# A nanobody against ribosomal protein L7Ae/L30e/S12e/Gadd45

Target, from Aminomonas paucivorans: MEGGPKREERILGCLGILRRMGALVPGQDRVERALRSSGKWLVLFAEDTNGAVLRRLGALAARQGATIRPLKGIDRRLLGERLGLRPVQVLALPADEPLAERLSGWCDEGSDVHEQNQGV

Starting nanobody, numbered sequentially: QVQLQESGGGLVQAGGSLRLSCAASGSISNIIAMGWYRQAPGKEREFVAAITRGGDTIYADSVKGRFTISRDNAKNTVYLQMNSLKPEDTAVYYCAVKKRVDGVRLYWGQGTQVTVSS

This is the structural model for those sequences.
Amino acid sequence: MEGGPKREERILGCLGILRRMGALVPGQDRVERALRSSGKWLVLFAEDTNGAVLRRLGALAARQGATIRPLKGIDRRLLGERLGLRPVQVLALPADEPLAERLSGWCDEGSDVHEQNQGV
Amino acid sequence: QVQLQESGGGLVQAGGSLRLSCAASGSISNIIAMGWYRQAPGKEREFVAAITRGGDTIYADSVKGRFTISRDNAKNTVYLQMNSLKPEDTAVYYCAVKKRVDGVRLYWGQGTQVTVSS
């Protein structure tokens, strides 16, 4: 039996909490509108986000000073299924939401694999 | 626009109880959730509990079974009943309101101190 939830399960569980609170902005059009409004955002991209969508919304997010994180291991179908939505490529939530920092940290854990492979 | 006023904090012995209140006033249209976060010294602000417009309640794992959130819609007031308090619950507790305005916006109260002595 593996100990505690895997990284992806922690992310999806947290997104589920945020979804139930009404704190997620799902989908390309709504995320674009949120980014053009005032406030600071965390933007999450599913692993299989379309390249054109990633470039367009990624550039907008960067211009607006948003934090951007890829959801490694989590594709649009899994996001949709777990959040009670159709498949969704992109999500946003307010950056001052305290759960956003936890999500960012779990997203960053996926990058540590390369450091473990540094060796002889 | 929206104003939040917390009350009910204080000093209590471990095992005791407190009830927090947060009254929302001003621009209260489009509120989709109300809830509580807390921040202990040297730690990040963390989620505690929330109640949605539809009445769904959501709790952090650390408080499930001990804390109960409720709302009086007529008064636009949310309550947090905190039972079986532990020293680890010591923090400033912040009321938060989420509104649907071009996505989601958070609004914060000034906070109320809860101190649980051993």

All structures and binding outcomes here were computed by a predictive model, and none was measured experimentally.

## CDR2 and the target helix

Step 1, p.Ile32Trp + p.Ile58Asn + p.Gly103Ser, was expected to reduce affinity greatly, leaving the starting design as the template. No reliable binding pose emerged. Binder Ile58 in CDR2 had rested against Ile17, Arg20 and Met21 of a target helix, a largely nonpolar surface that may suit asparagine poorly. The other mutations added bulk beside target Gly22 and Trp41, so the cause remained open.

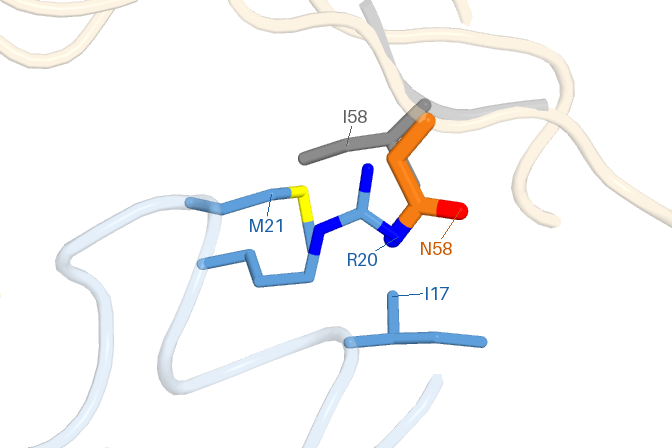
Binder p.Ile58Asn overlaid on the template pose near target Ile17, Arg20 and Met21, with the old side chain gray, the new one orange and target residues blue. Each close-up shows one of several predicted models, with close polar atoms joined by dashes; a bond that most other predictions lack is treated as absent in the text.

For step 2, p.Ala33Ile + p.Thr52Glu + p.Ile58Asp, predicted affinity was far lower. The model could not place the binder convincingly. Acidic side chains might have paired with target Arg20, but burying them beside target Met21 could have been costly. Binder Ala33 had only grazed that methionine.

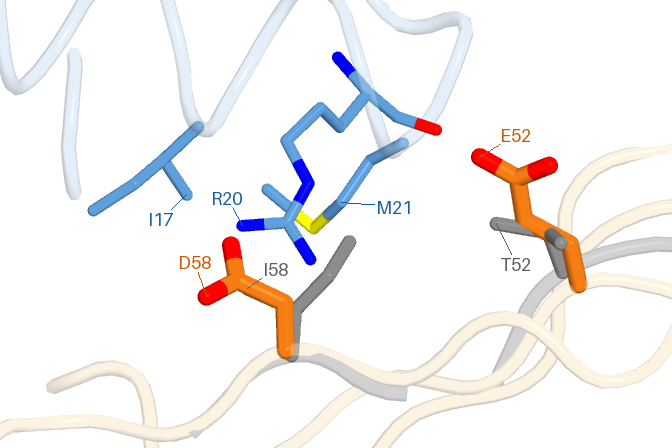
Binder p.Ile58Asp and p.Thr52Glu overlaid on the template pose near target Ile17, Arg20 and Met21.

Step 3, p.Thr52Gln + p.Ile58Trp + p.Asp102Phe, was predicted to destabilize the complex severely, with no dependable pose. Tryptophan kept binder position 58 hydrophobic but may have been too large for the helix surface. In CDR3, phenylalanine also replaced an acid that had touched target Ser37.

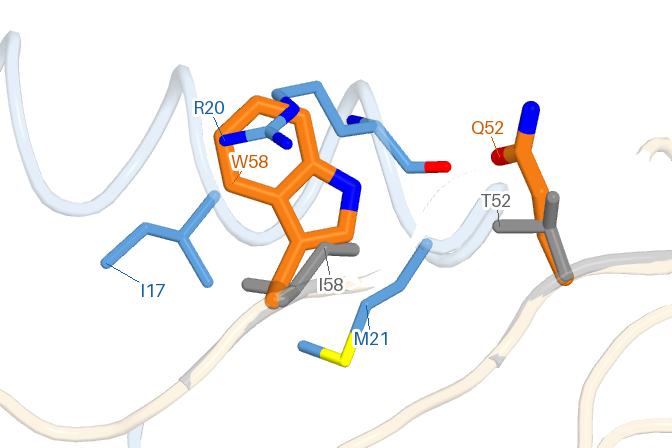
Binder p.Ile58Trp and p.Thr52Gln overlaid on the template pose near target Ile17, Arg20 and Met21.

## CDR3 and the serine loop

In step 4, p.Ile32Leu + p.Val104Met + p.Arg105Asp was predicted to be very harmful, and the binding mode became uncertain. Binder Arg105 had hydrogen-bonded to the side chain and backbone of target Ser38. Aspartate, shorter and unable to donate such bonds, probably could not substitute. Binder contacts from Ile32 to target Gly22, and from Val104 to target Ala23 and Pro94, were also at stake.

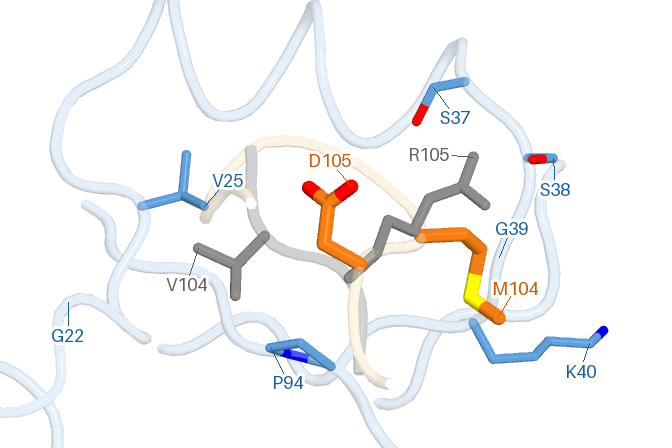
Binder p.Val104Met and p.Arg105Asp overlaid on the template pose near target Val25, Ser38 and Pro94.

Step 5, p.Thr52Trp + p.Gly103Trp + p.Arg105Leu, also gave much lower predicted affinity and no credible pose. Leucine's side chain could not hydrogen-bond to target Ser38, while the tryptophans may have crowded sites that small residues had only brushed.

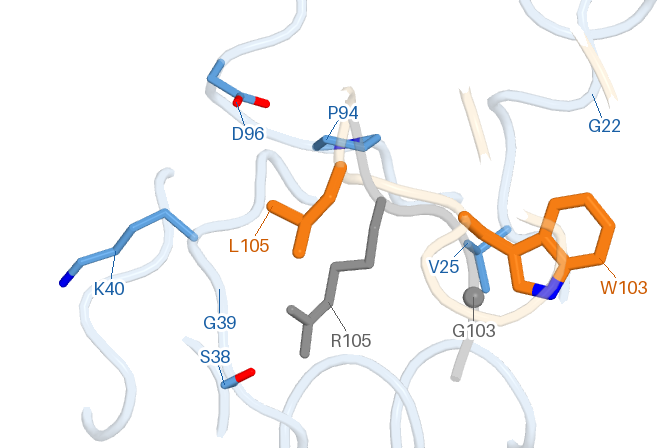
Binder p.Gly103Trp and p.Arg105Leu overlaid on the template pose near target Val25, Ser38 and Pro94.

## Around target Met21 and Ala23

Step 6, p.Ala50Thr, was expected to enhance affinity and became the template. Binder position 50 in CDR2 contacted target Met21 both before and after. With the partner unchanged, the slightly larger threonine presumably filled the space more snugly.

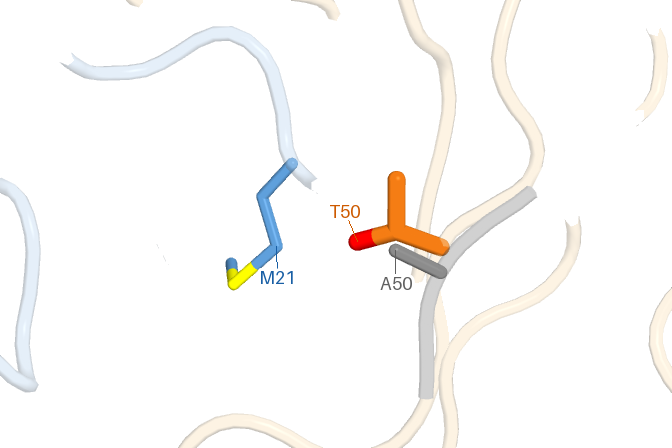
Binder p.Ala50Thr beside target Met21.

In step 7, p.Thr50Phe + p.Asp102Met + p.Val104Ile was predicted to destabilize the complex strongly. No trustworthy pose remained. The space beside target Met21 may have admitted threonine but not an aromatic ring, although either CDR3 mutation could have been responsible.

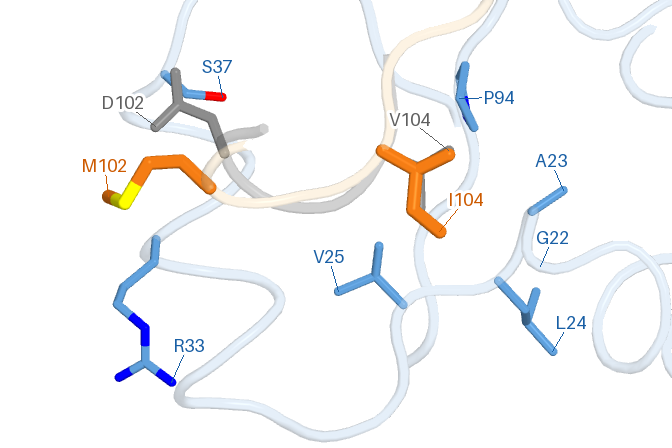
Binder p.Val104Ile and p.Asp102Met near target Ala23, Ser37 and Pro94.

Step 8, p.Lys98Leu, was predicted to be harmless but no improvement, and the template stayed. In CDR3, leucine gave up lysine's salt bridge with target Glu97, kept contact with target Ala23 and reached target Gly22. Elsewhere, binder Asp56 gained a salt bridge with target Arg20 and binder Val104 met target Trp41, while binder Leu106 left target Pro94. These changes apparently balanced out.

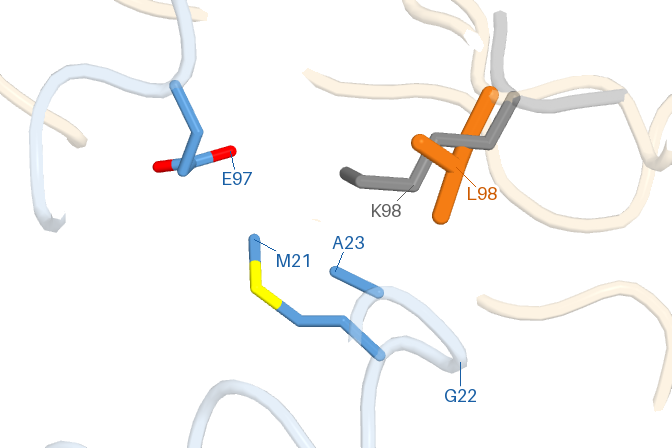
Binder p.Lys98Leu near target Gly22, Ala23 and Glu97.

With step 9, p.Val104Leu, predicted affinity fell sharply. Leucine retained target Ala23 and Pro94 and added target Val25, but binder Ile32 in CDR1 lost its contact with target Gly22. The longer side chain may have shifted the neighboring loops in this template, though the contacts hardly explained so large a drop.

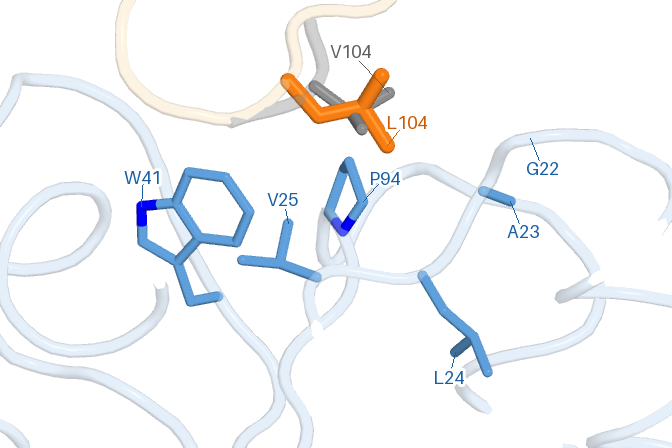
Binder p.Val104Leu near target Ala23, Val25 and Pro94.

Step 10, p.Thr52Pro, left predicted affinity essentially unchanged and was not kept. Both residues merely skimmed target Arg20. Binder Thr57 lost its backbone hydrogen bond to that arginine, suggesting that the bond was dispensable here.

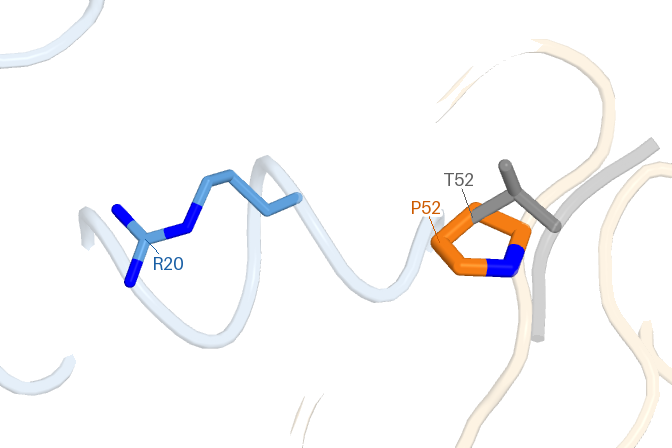
Binder p.Thr52Pro beside target Arg20.

Step 11, p.Ala33Asn + p.Lys98Leu + p.Val104Leu, was predicted to stabilize the complex and became the template. Binder Asn33 in CDR1 hydrogen-bonded to the backbone of target Met21, which alanine's side chain could not do. Binder Leu98 touched target Ala23 without the salt bridge, and binder Leu104 met target Ala23, Trp41 and Pro94. Binder Asp102 gained a bond to the target Ser38 backbone and binder Phe47 a contact with target Leu99, while binder Leu106 and Trp108 lost links to target Pro94 and Asp96, respectively.

A mutation predicted to be very harmful alone had thus been accommodated in combination. Asn33 may have anchored the binder, or Leu98 may have made room for Leu104, but no variant separated these possibilities.

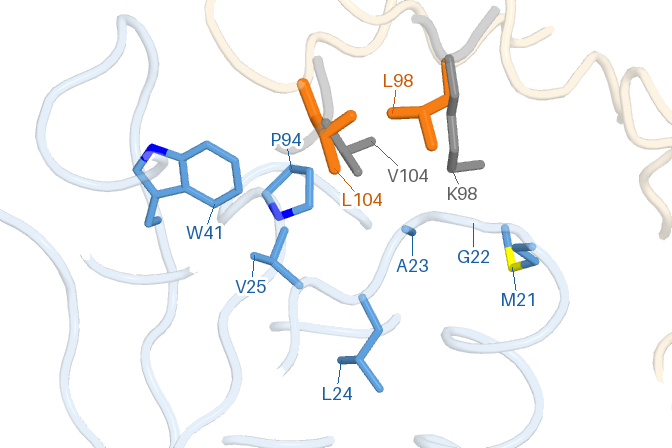
Binder p.Val104Leu and p.Lys98Leu near target Ala23, Trp41 and Pro94.

## The helix face and the CDR3 contacts

Step 12, p.Ile58Leu + p.Asp102Ala + p.Gly103Arg, was expected to reduce affinity substantially and yielded no convincing pose. Leucine changed the branching of the side chain against target Arg20 and Met21. Alanine removed the polar group near target Ser38, and arginine may have crowded target Ser37, Ser38 and Trp41.

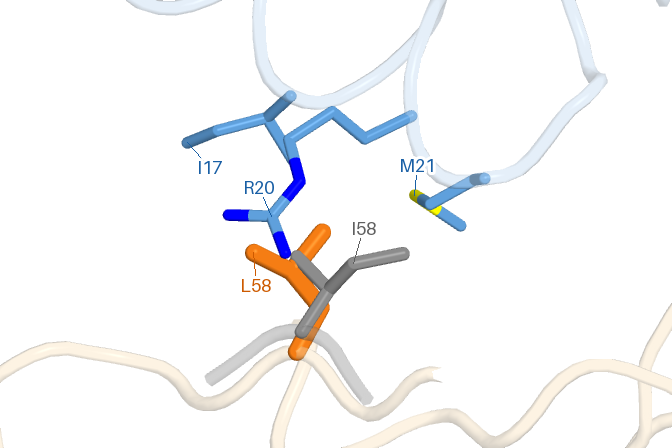
Binder p.Ile58Leu near target Ile17, Arg20 and Met21.

For step 13, p.Asn33Ser + p.Leu98Gly + p.Asp102Tyr, predicted affinity was much lower, with the binder's placement unresolved. Serine may have been too short to reach the target Met21 backbone, glycine left no side chain against target Ala23, and tyrosine brought bulk to the target's serine loop.

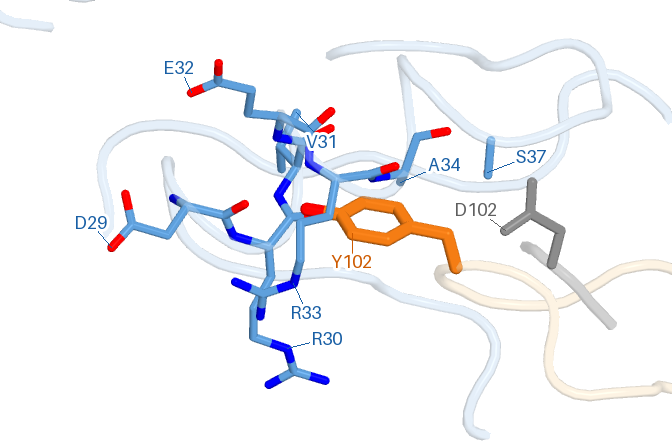
Binder p.Asp102Tyr overlaid on the template pose near target Arg33, Ala34 and Ser37.

In step 14, p.Asp56Tyr + p.Thr57Gln + p.Leu104Trp was predicted to be strongly harmful, and no reliable complex emerged. Binder Asp56 had made no steady contact in this template, and binder Thr57 had bonded to target Arg20 through the backbone. Overfilling the site at target Ala23, Trp41 and Pro94 with tryptophan was therefore a plausible cause.

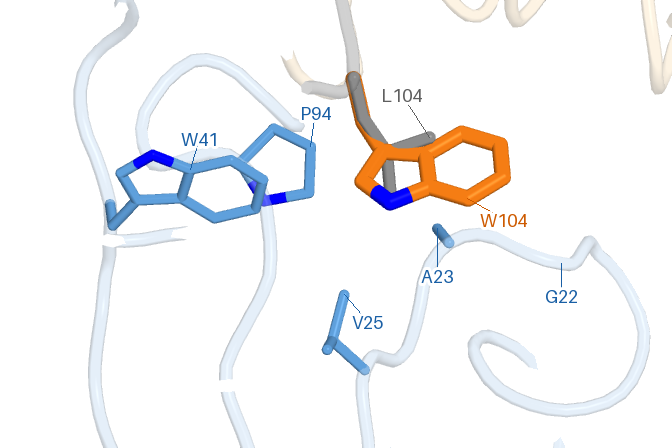
Binder p.Leu104Trp near target Ala23, Trp41 and Pro94.

Step 15, p.Thr57Gln + p.Leu98Tyr + p.Asp102Ser, gave higher predicted affinity and became the template. Binder Tyr98 lay against target Ala23 and Pro94 and hydrogen-bonded to target Glu97, seemingly combining leucine's nonpolar contact with a polar link like lysine's. Binder Ser102 hydrogen-bonded to target Ser38, replacing aspartate's contacts with that loop. Binder Gln57 preserved the backbone bond to target Arg20, while binder Leu106 drew away from target Glu97. The gain could not be assigned to any one mutation.

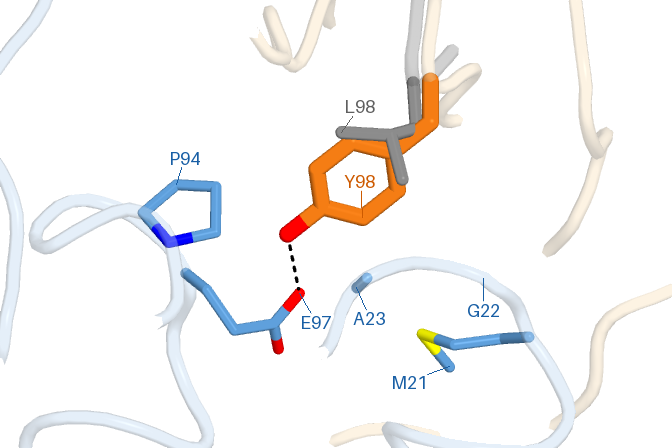
Binder p.Leu98Tyr near target Ala23, Pro94 and Glu97.

Step 16, p.Thr52Phe + p.Ser102His + p.Leu106Gln, was predicted to destabilize the complex greatly, leaving no well-defined pose. Histidine may have been too large to reproduce serine's bond to target Ser38, and phenylalanine may have crowded target Arg20 and Met21. Binder Leu106 had only lightly touched target Asp96, Glu97 and Pro98.

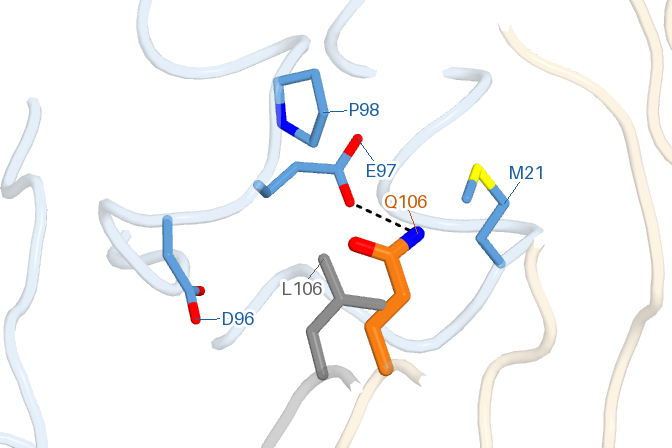
Binder p.Leu106Gln near target Asp96, Glu97 and Pro98.

## What the target favors

The best design came from step 15, with a confidently modelled interface and far higher predicted affinity than the start. It carried p.Ala33Asn + p.Ala50Thr + p.Thr57Gln + p.Lys98Tyr + p.Asp102Ser + p.Val104Leu.

Final nanobody: QVQLQESGGGLVQAGGSLRLSCAASGSISNIINMGWYRQAPGKEREFVATITRGGDQIYADSVKGRFTISRDNAKNTVYLQMNSLKPEDTAVYYCAVYKRVSGLRLYWGQGTQVTVSS

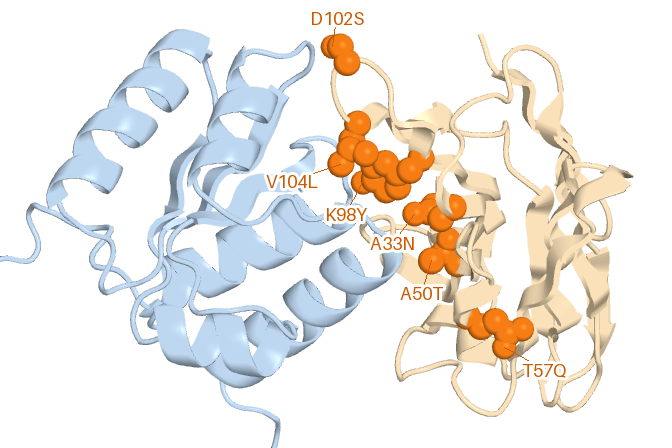
The final complex, with the target pale blue, the binder pale orange and side chains that differ from the start as orange spheres.

At the target's Ile17, Arg20 and Met21 helix, the predictions favored close nonpolar contact from binder Phe47 and Ile58, with a compact threonine at 50, the only mutation helpful on its own. Polar links surrounded this patch: binder Asn33 bonded to the target Met21 backbone, and binder Asp56 and the Gln57 backbone engaged target Arg20.

Around target Gly22, Ala23 and Pro94, they favored aliphatic side chains at binder 32 and 104, with Leu104 depending on its context. The preferred residue at binder 98 was tyrosine, able both to cover nonpolar surface and to bond to target Glu97. Target Ser38 suited a small polar partner at binder 102. The binder's framework residues Tyr37, Arg45 and Trp108, never varied, covered target Pro98, with Tyr37 also bonding to Glu97.

The predictions disfavored variants that replaced binder Ile58, Gly103 or Arg105, or put large side chains at binder 50, 52 or 102 or tryptophan at 104. Because these mutations always came in combinations, they marked risks to avoid rather than proven individual causes.